A lysine on a loop of the target, orotate phosphoribosyltransferase, stands out at this site: the starting nanobody meets it with both its framework and its long, acidic CDR3 loop.

Target sequence: MHDYQRDFIDFAIRRNVLRFGDFTLKSGRTSPYFFNAGLFDTGSDLLQLGRAYANALQNSGLNYDMLFGPAYKGIPLGTATAMALADKGDDRPWAFNRKEAKEHGEGGNIVGAPLQGRVLIIDDVITAGTAIRESIDTIRAAGAEPAGVLIALDRQERGQSDRSAIQEVEAEFDLPVVSIVRLEQILAYLRETPGFSDRAERVEAYRQAYGV

Starting nanobody: QVQLVESGGGPVEAGGSLRLSCAASGRGASDYYMAWFRQAPGKEREFLSVLRSDGKLVSIADSVKGRFTMSRDPAKITVYLQMNGLKPEDTAVYYCAAYKPTWLQDDDDDEVDWDWGQGTQVTVSS

That lysine is Lys26, with residues numbered sequentially along each chain, not by an antibody scheme. All structures and outcomes here come from comparing computed models, not from measurement. Each trial mutates the template, the best design so far.

## Trial 1: Asp109

What does D109Y do in CDR3?

Prediction: Modelled binding is about the same, and the template stays. A backbone hydrogen bond to target Lys26 gives way to one with Thr127, plus packing against Thr130. Nearby binder residues lose contacts, so gains and losses may cancel.

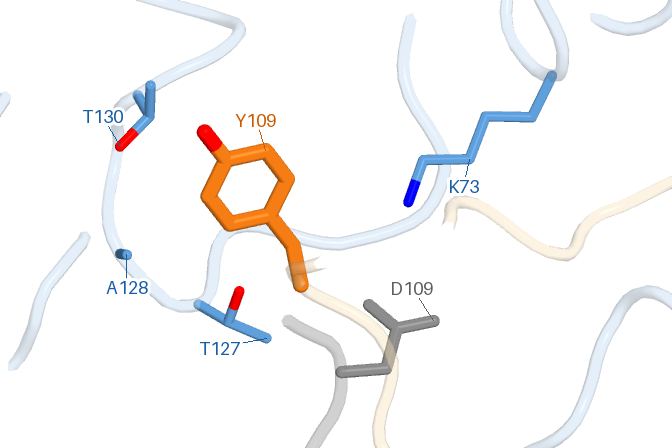
D109Y, with the old side chain gray, the new one orange, and target Lys73, Thr127 and Thr130 blue. These views use one predicted model apiece and draw its polar contacts as dashes; a bond that most other predictions lack is treated as absent in the text.

## Trial 2: Trp103

How does the smaller, polar side chain of W103N fare?

Prediction: The variant is a far poorer predicted binder. Binder Trp103 lies against target Gly38, Leu46, Pro76 and Leu77 and hydrogen-bonds to the backbone of Gly38 and Phe40. The mutant cannot be placed reliably, suggesting that this largely nonpolar pocket needs the big ring.

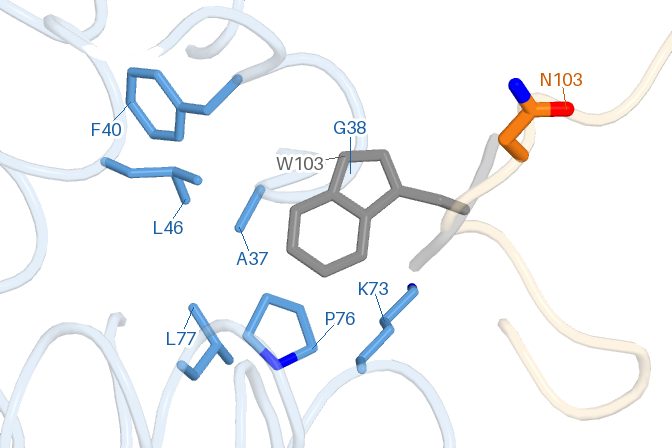
W103N among target Gly38, Phe40, Leu46, Pro76 and Leu77.

## Trial 3: Val112

What follows from lengthening a side chain with V112M?

Prediction: The modelled interaction gets stronger, making this the template. Both side chains only graze target Thr24 and Phe34, so direct contacts do not explain the gain. The binder's acidic stretch changes partners, with Asp110 replacing Asp106 in a salt bridge to target Lys73.

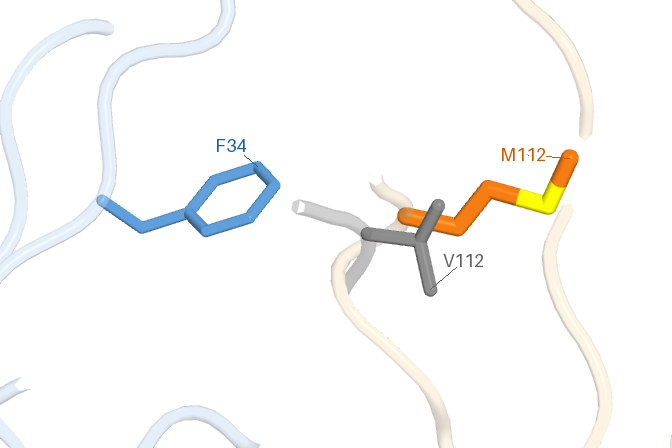
V112M beside target Phe34.

## Trial 4: Leu104

What happens when L104W adds bulk?

Prediction: The nanobody is predicted to bind far more weakly. Its Leu104 nestles against target Ala37, Gly38, Lys73 and Asp124. Tryptophan yields no dependable binding mode, probably because it is too large for that space.

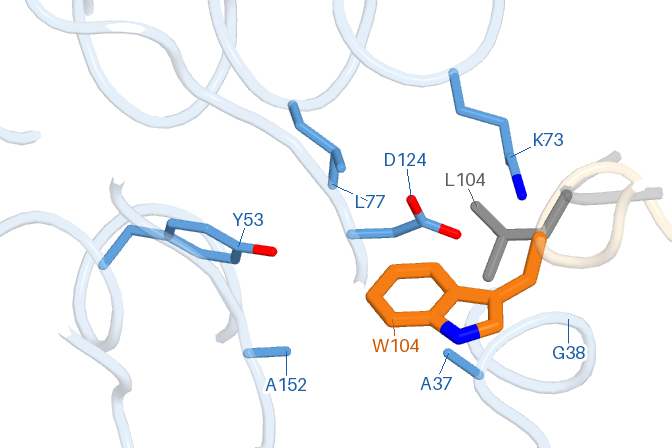
L104W with target Ala37, Gly38, Lys73 and Asp124.

## Trial 5: Met112

Does the conservative swap M112L matter?

Prediction: It is predicted to impair binding, so methionine stays. Leucine still brushes target Phe34 but no longer reaches Thr24. Such faint contacts offer little explanation.

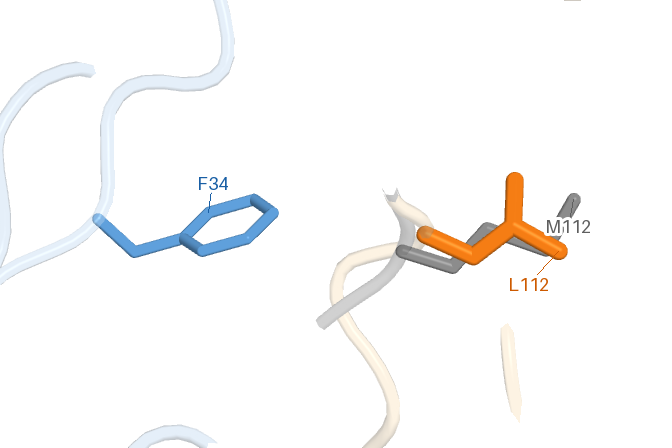
M112L next to target Phe34.

## Trial 6: Leu104

What does a negative charge bring in L104D?

Prediction: The modelled interaction gets much weaker, and the complex has no trustworthy arrangement. Aspartate would sit where leucine touches target Asp124, so charge repulsion and the cost of burying a carboxylate are plausible causes.

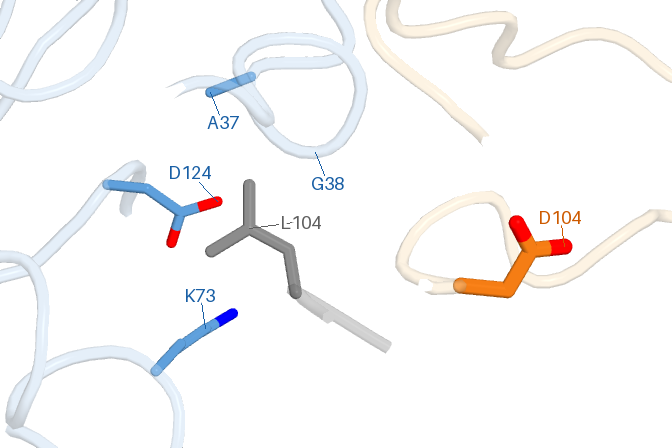
L104D laid onto the earlier design's pose, with target Ala37, Gly38, Lys73 and Asp124.

## Trial 7: Asp106

How does the loop respond to D106S?

Prediction: This is a much poorer predicted binder. The template's Asp106 hydrogen-bonds to the backbone of target Tyr72, while the mutant's placement is uncertain. Short, neutral serine may be unable to hold the loop here, next to the target's positive Lys73.

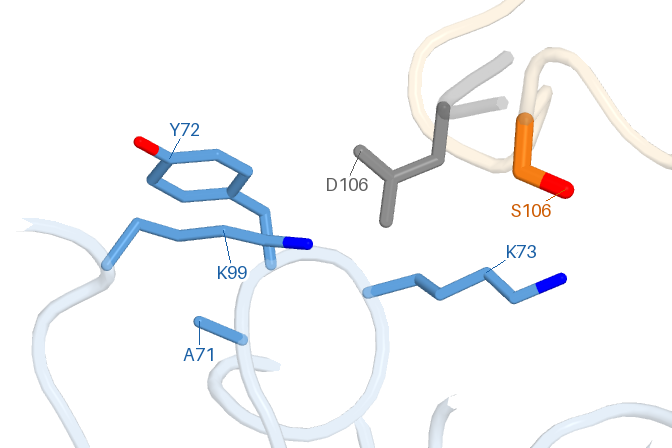
D106S near target Tyr72, Lys73 and Lys99.

## Trial 8: Glu111

What comes of trading an acid for a nonpolar chain in E111M?

Prediction: The mutation is predicted to improve binding and joins V112M in the template. Glutamate touches target Leu25, Lys26 and Phe34 and hydrogen-bonds to the Lys26 backbone. Methionine instead rests against Leu25, Tyr33, Phe34 and Phe35, a hydrophobic patch that likely suits it better. Elsewhere, binder Thr102 gains a hydrogen bond to target Asn36, and the salt bridge with target Lys73 returns from binder Asp110 to Asp106.

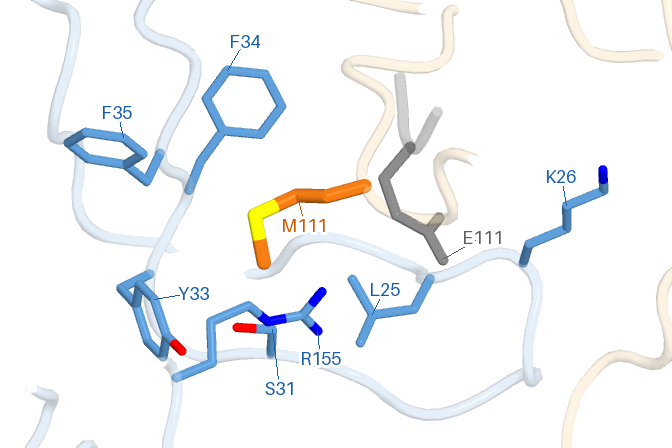
E111M with target Leu25, Lys26, Tyr33, Phe34 and Phe35.

## Trial 9: Leu104 and Met112

What is the joint effect of L104S+M112V?

Prediction: The double mutant is predicted to bind more tightly and becomes the template. Serine gives up most of leucine's packing but hydrogen-bonds to target Asn36 and the Gly38 backbone. The restored valine only skims the target, while binder Tyr99 gains a hold on target Lys26. Serine's polar contacts are a plausible reason, but this trial does not separate the mutations.

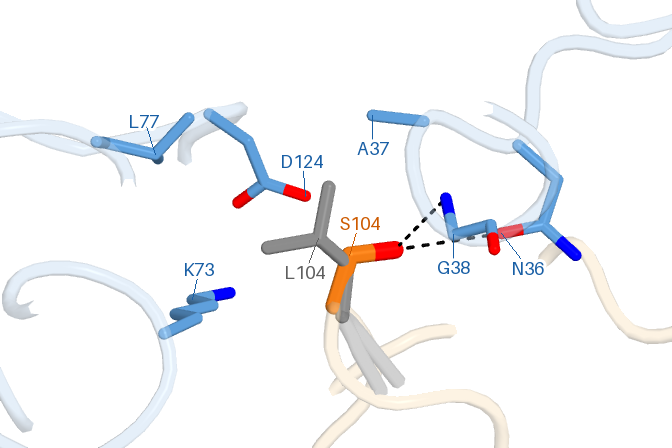
L104S among target Asn36, Ala37, Gly38 and Asp124.

## Trial 10: Ser104 and Asp113

How does S104T+D113Y compare?

Prediction: The pair makes a poorer predicted binder. Threonine keeps serine's hydrogen bonds and adds one from its backbone to target Lys73. Tyrosine lies against target Phe23 and Phe34 but forfeits aspartate's salt bridge to Arg19. That loss may be the cause, though either mutation could contribute.

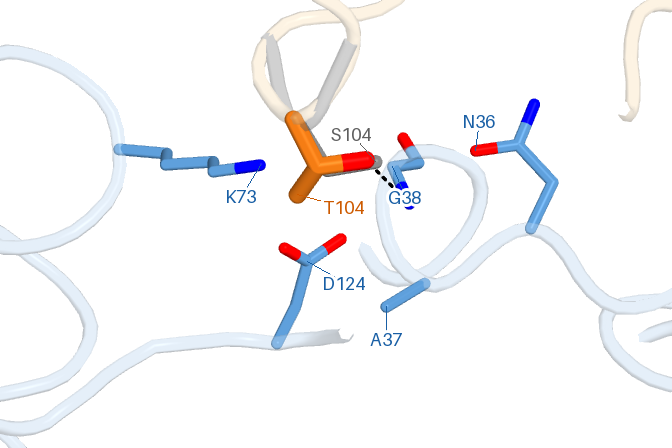
S104T with target Asn36, Gly38 and Lys73.

## Trial 11: Asp109

What does removing a charge with D109S do?

Prediction: Expected binding hardly changes, and the template keeps aspartate. Serine loses a salt bridge to target Lys73 but retains the backbone hydrogen bond to Lys26. The bridge may be dispensable because binder Asp106 also pairs with Lys73.

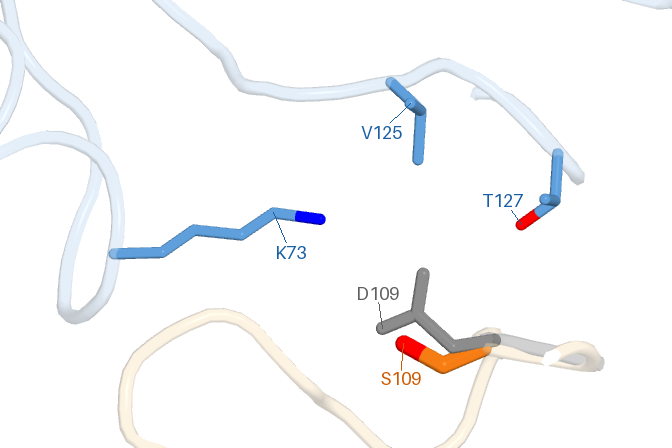
D109S near target Lys73, Val125 and Thr127.

## Trial 12: Asp108

How does the branched, nonpolar side chain of D108I fare?

Prediction: It is predicted to impair binding severely. Aspartate touches target Ala128 and hydrogen-bonds to Thr130, whereas isoleucine lies against Lys26. Binder Tyr99 and Asp106 also lose their links to target Lys26 and Lys73, respectively, suggesting that the aspartate helps position the wider loop.

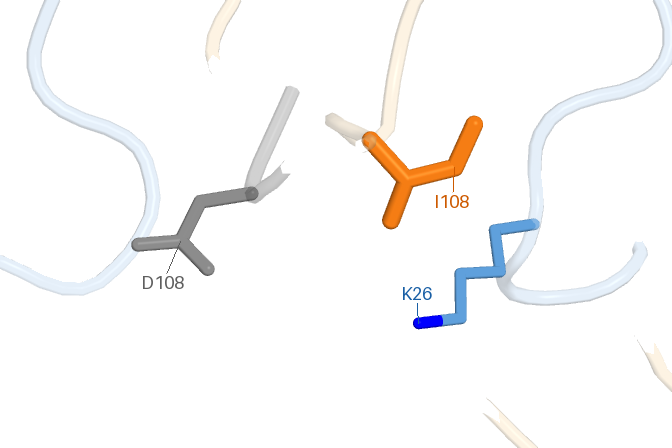
D108I beside target Lys26, with the old binder laid onto the new pose.

## Trial 13: Asp113

What does D113Y do alone?

Prediction: The modelled interaction gets weaker. Tyrosine contacts target Arg19, Phe23 and Phe34, but a hydrogen bond replaces the salt bridge to Arg19. The charge pair seems worth more than the added packing, which could also account for trial 10.

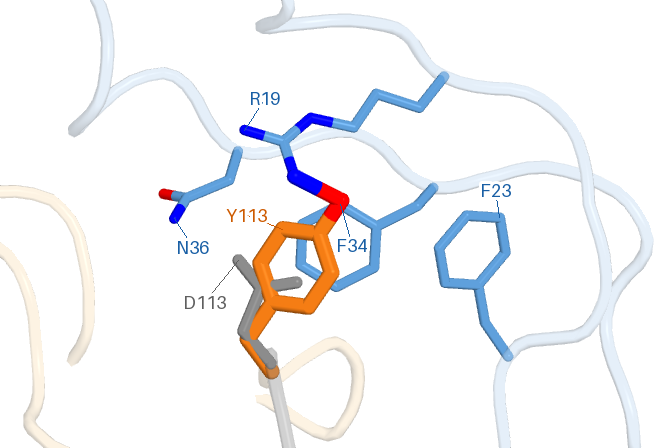
D113Y with target Arg19, Phe23 and Phe34.

## Trial 14: Tyr99

What happens when Y99F removes a hydroxyl?

Prediction: The variant is predicted to bind more weakly. Binder Tyr99 both hydrogen-bonds to target Lys26 and leans against it, while phenylalanine makes no lasting target contact. Binder Trp114 also loses its packing with that lysine, so the hydroxyl may organize this corner.

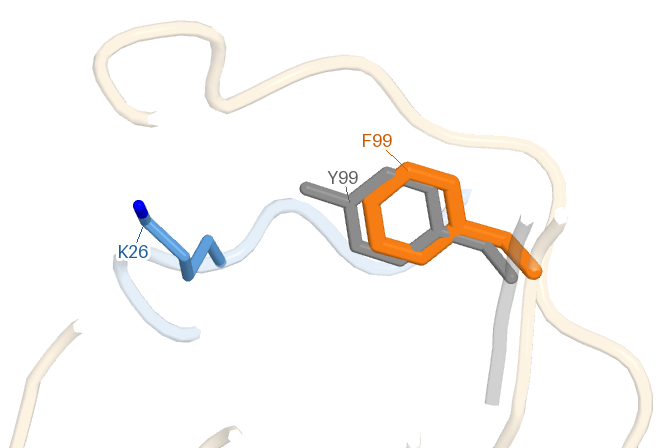
Y99F beside target Lys26.

## Trial 15: Tyr99

What about an aliphatic side chain, as in Y99L?

Prediction: Leucine gives a poorer predicted binder. It has no consistent target contact, and the nanobody shifts. Binder Asp106 and Asp110 gain contacts, but framework Phe47 leaves target Lys26 and binder Thr102 loses its bond to target Asn36. Again, the missing tyrosine hydrogen bond is a likely cause.

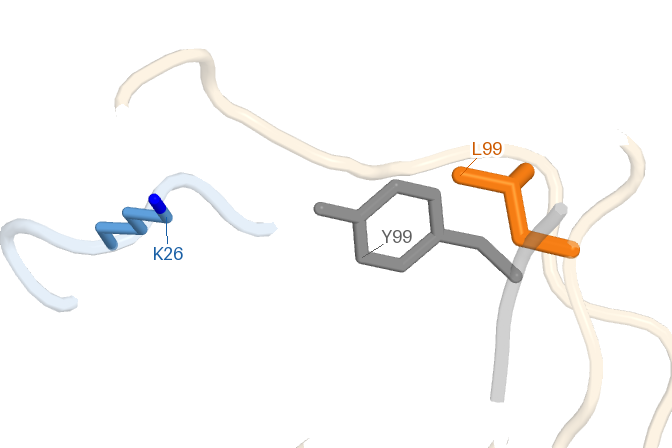
Y99L next to target Lys26.

## What does this target want from a binder?

The best design comes from trial 9 and is a far better predicted binder than the start, with a confidently modelled interface. It carries L104S+E111M, position 112 having returned to valine.

Final nanobody: QVQLVESGGGPVEAGGSLRLSCAASGRGASDYYMAWFRQAPGKEREFLSVLRSDGKLVSIADSVKGRFTMSRDPAKITVYLQMNGLKPEDTAVYYCAAYKPTWSQDDDDDMVDWDWGQGTQVTVSS

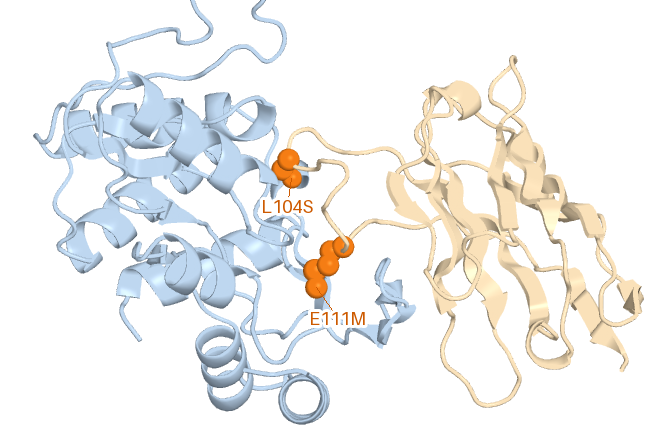
The final complex, with the target pale blue, the binder pale orange and the side chains that differ from the start as orange spheres.

The predictions favor a CDR3 with two hydrophobic anchors: Trp103 in the pocket by target Pro76 and Leu77, and Met111 on the patch around target Leu25 and Phe34. At binder position 104 they favor a small hydrogen-bonding residue, serine, and tolerate leucine. Target Lys26 is best met by binder Tyr99 with its hydroxyl, supported by Trp114 and framework Phe47.

They also favor aspartates at binder positions 106, 108 and 113, facing target Lys73, Thr130 and Arg19, respectively, while position 109 accepts other side chains. The changes to avoid are replacing those three aspartates, shrinking Trp103, putting a bulky ring or an acid at 104, and removing the hydroxyl at 99.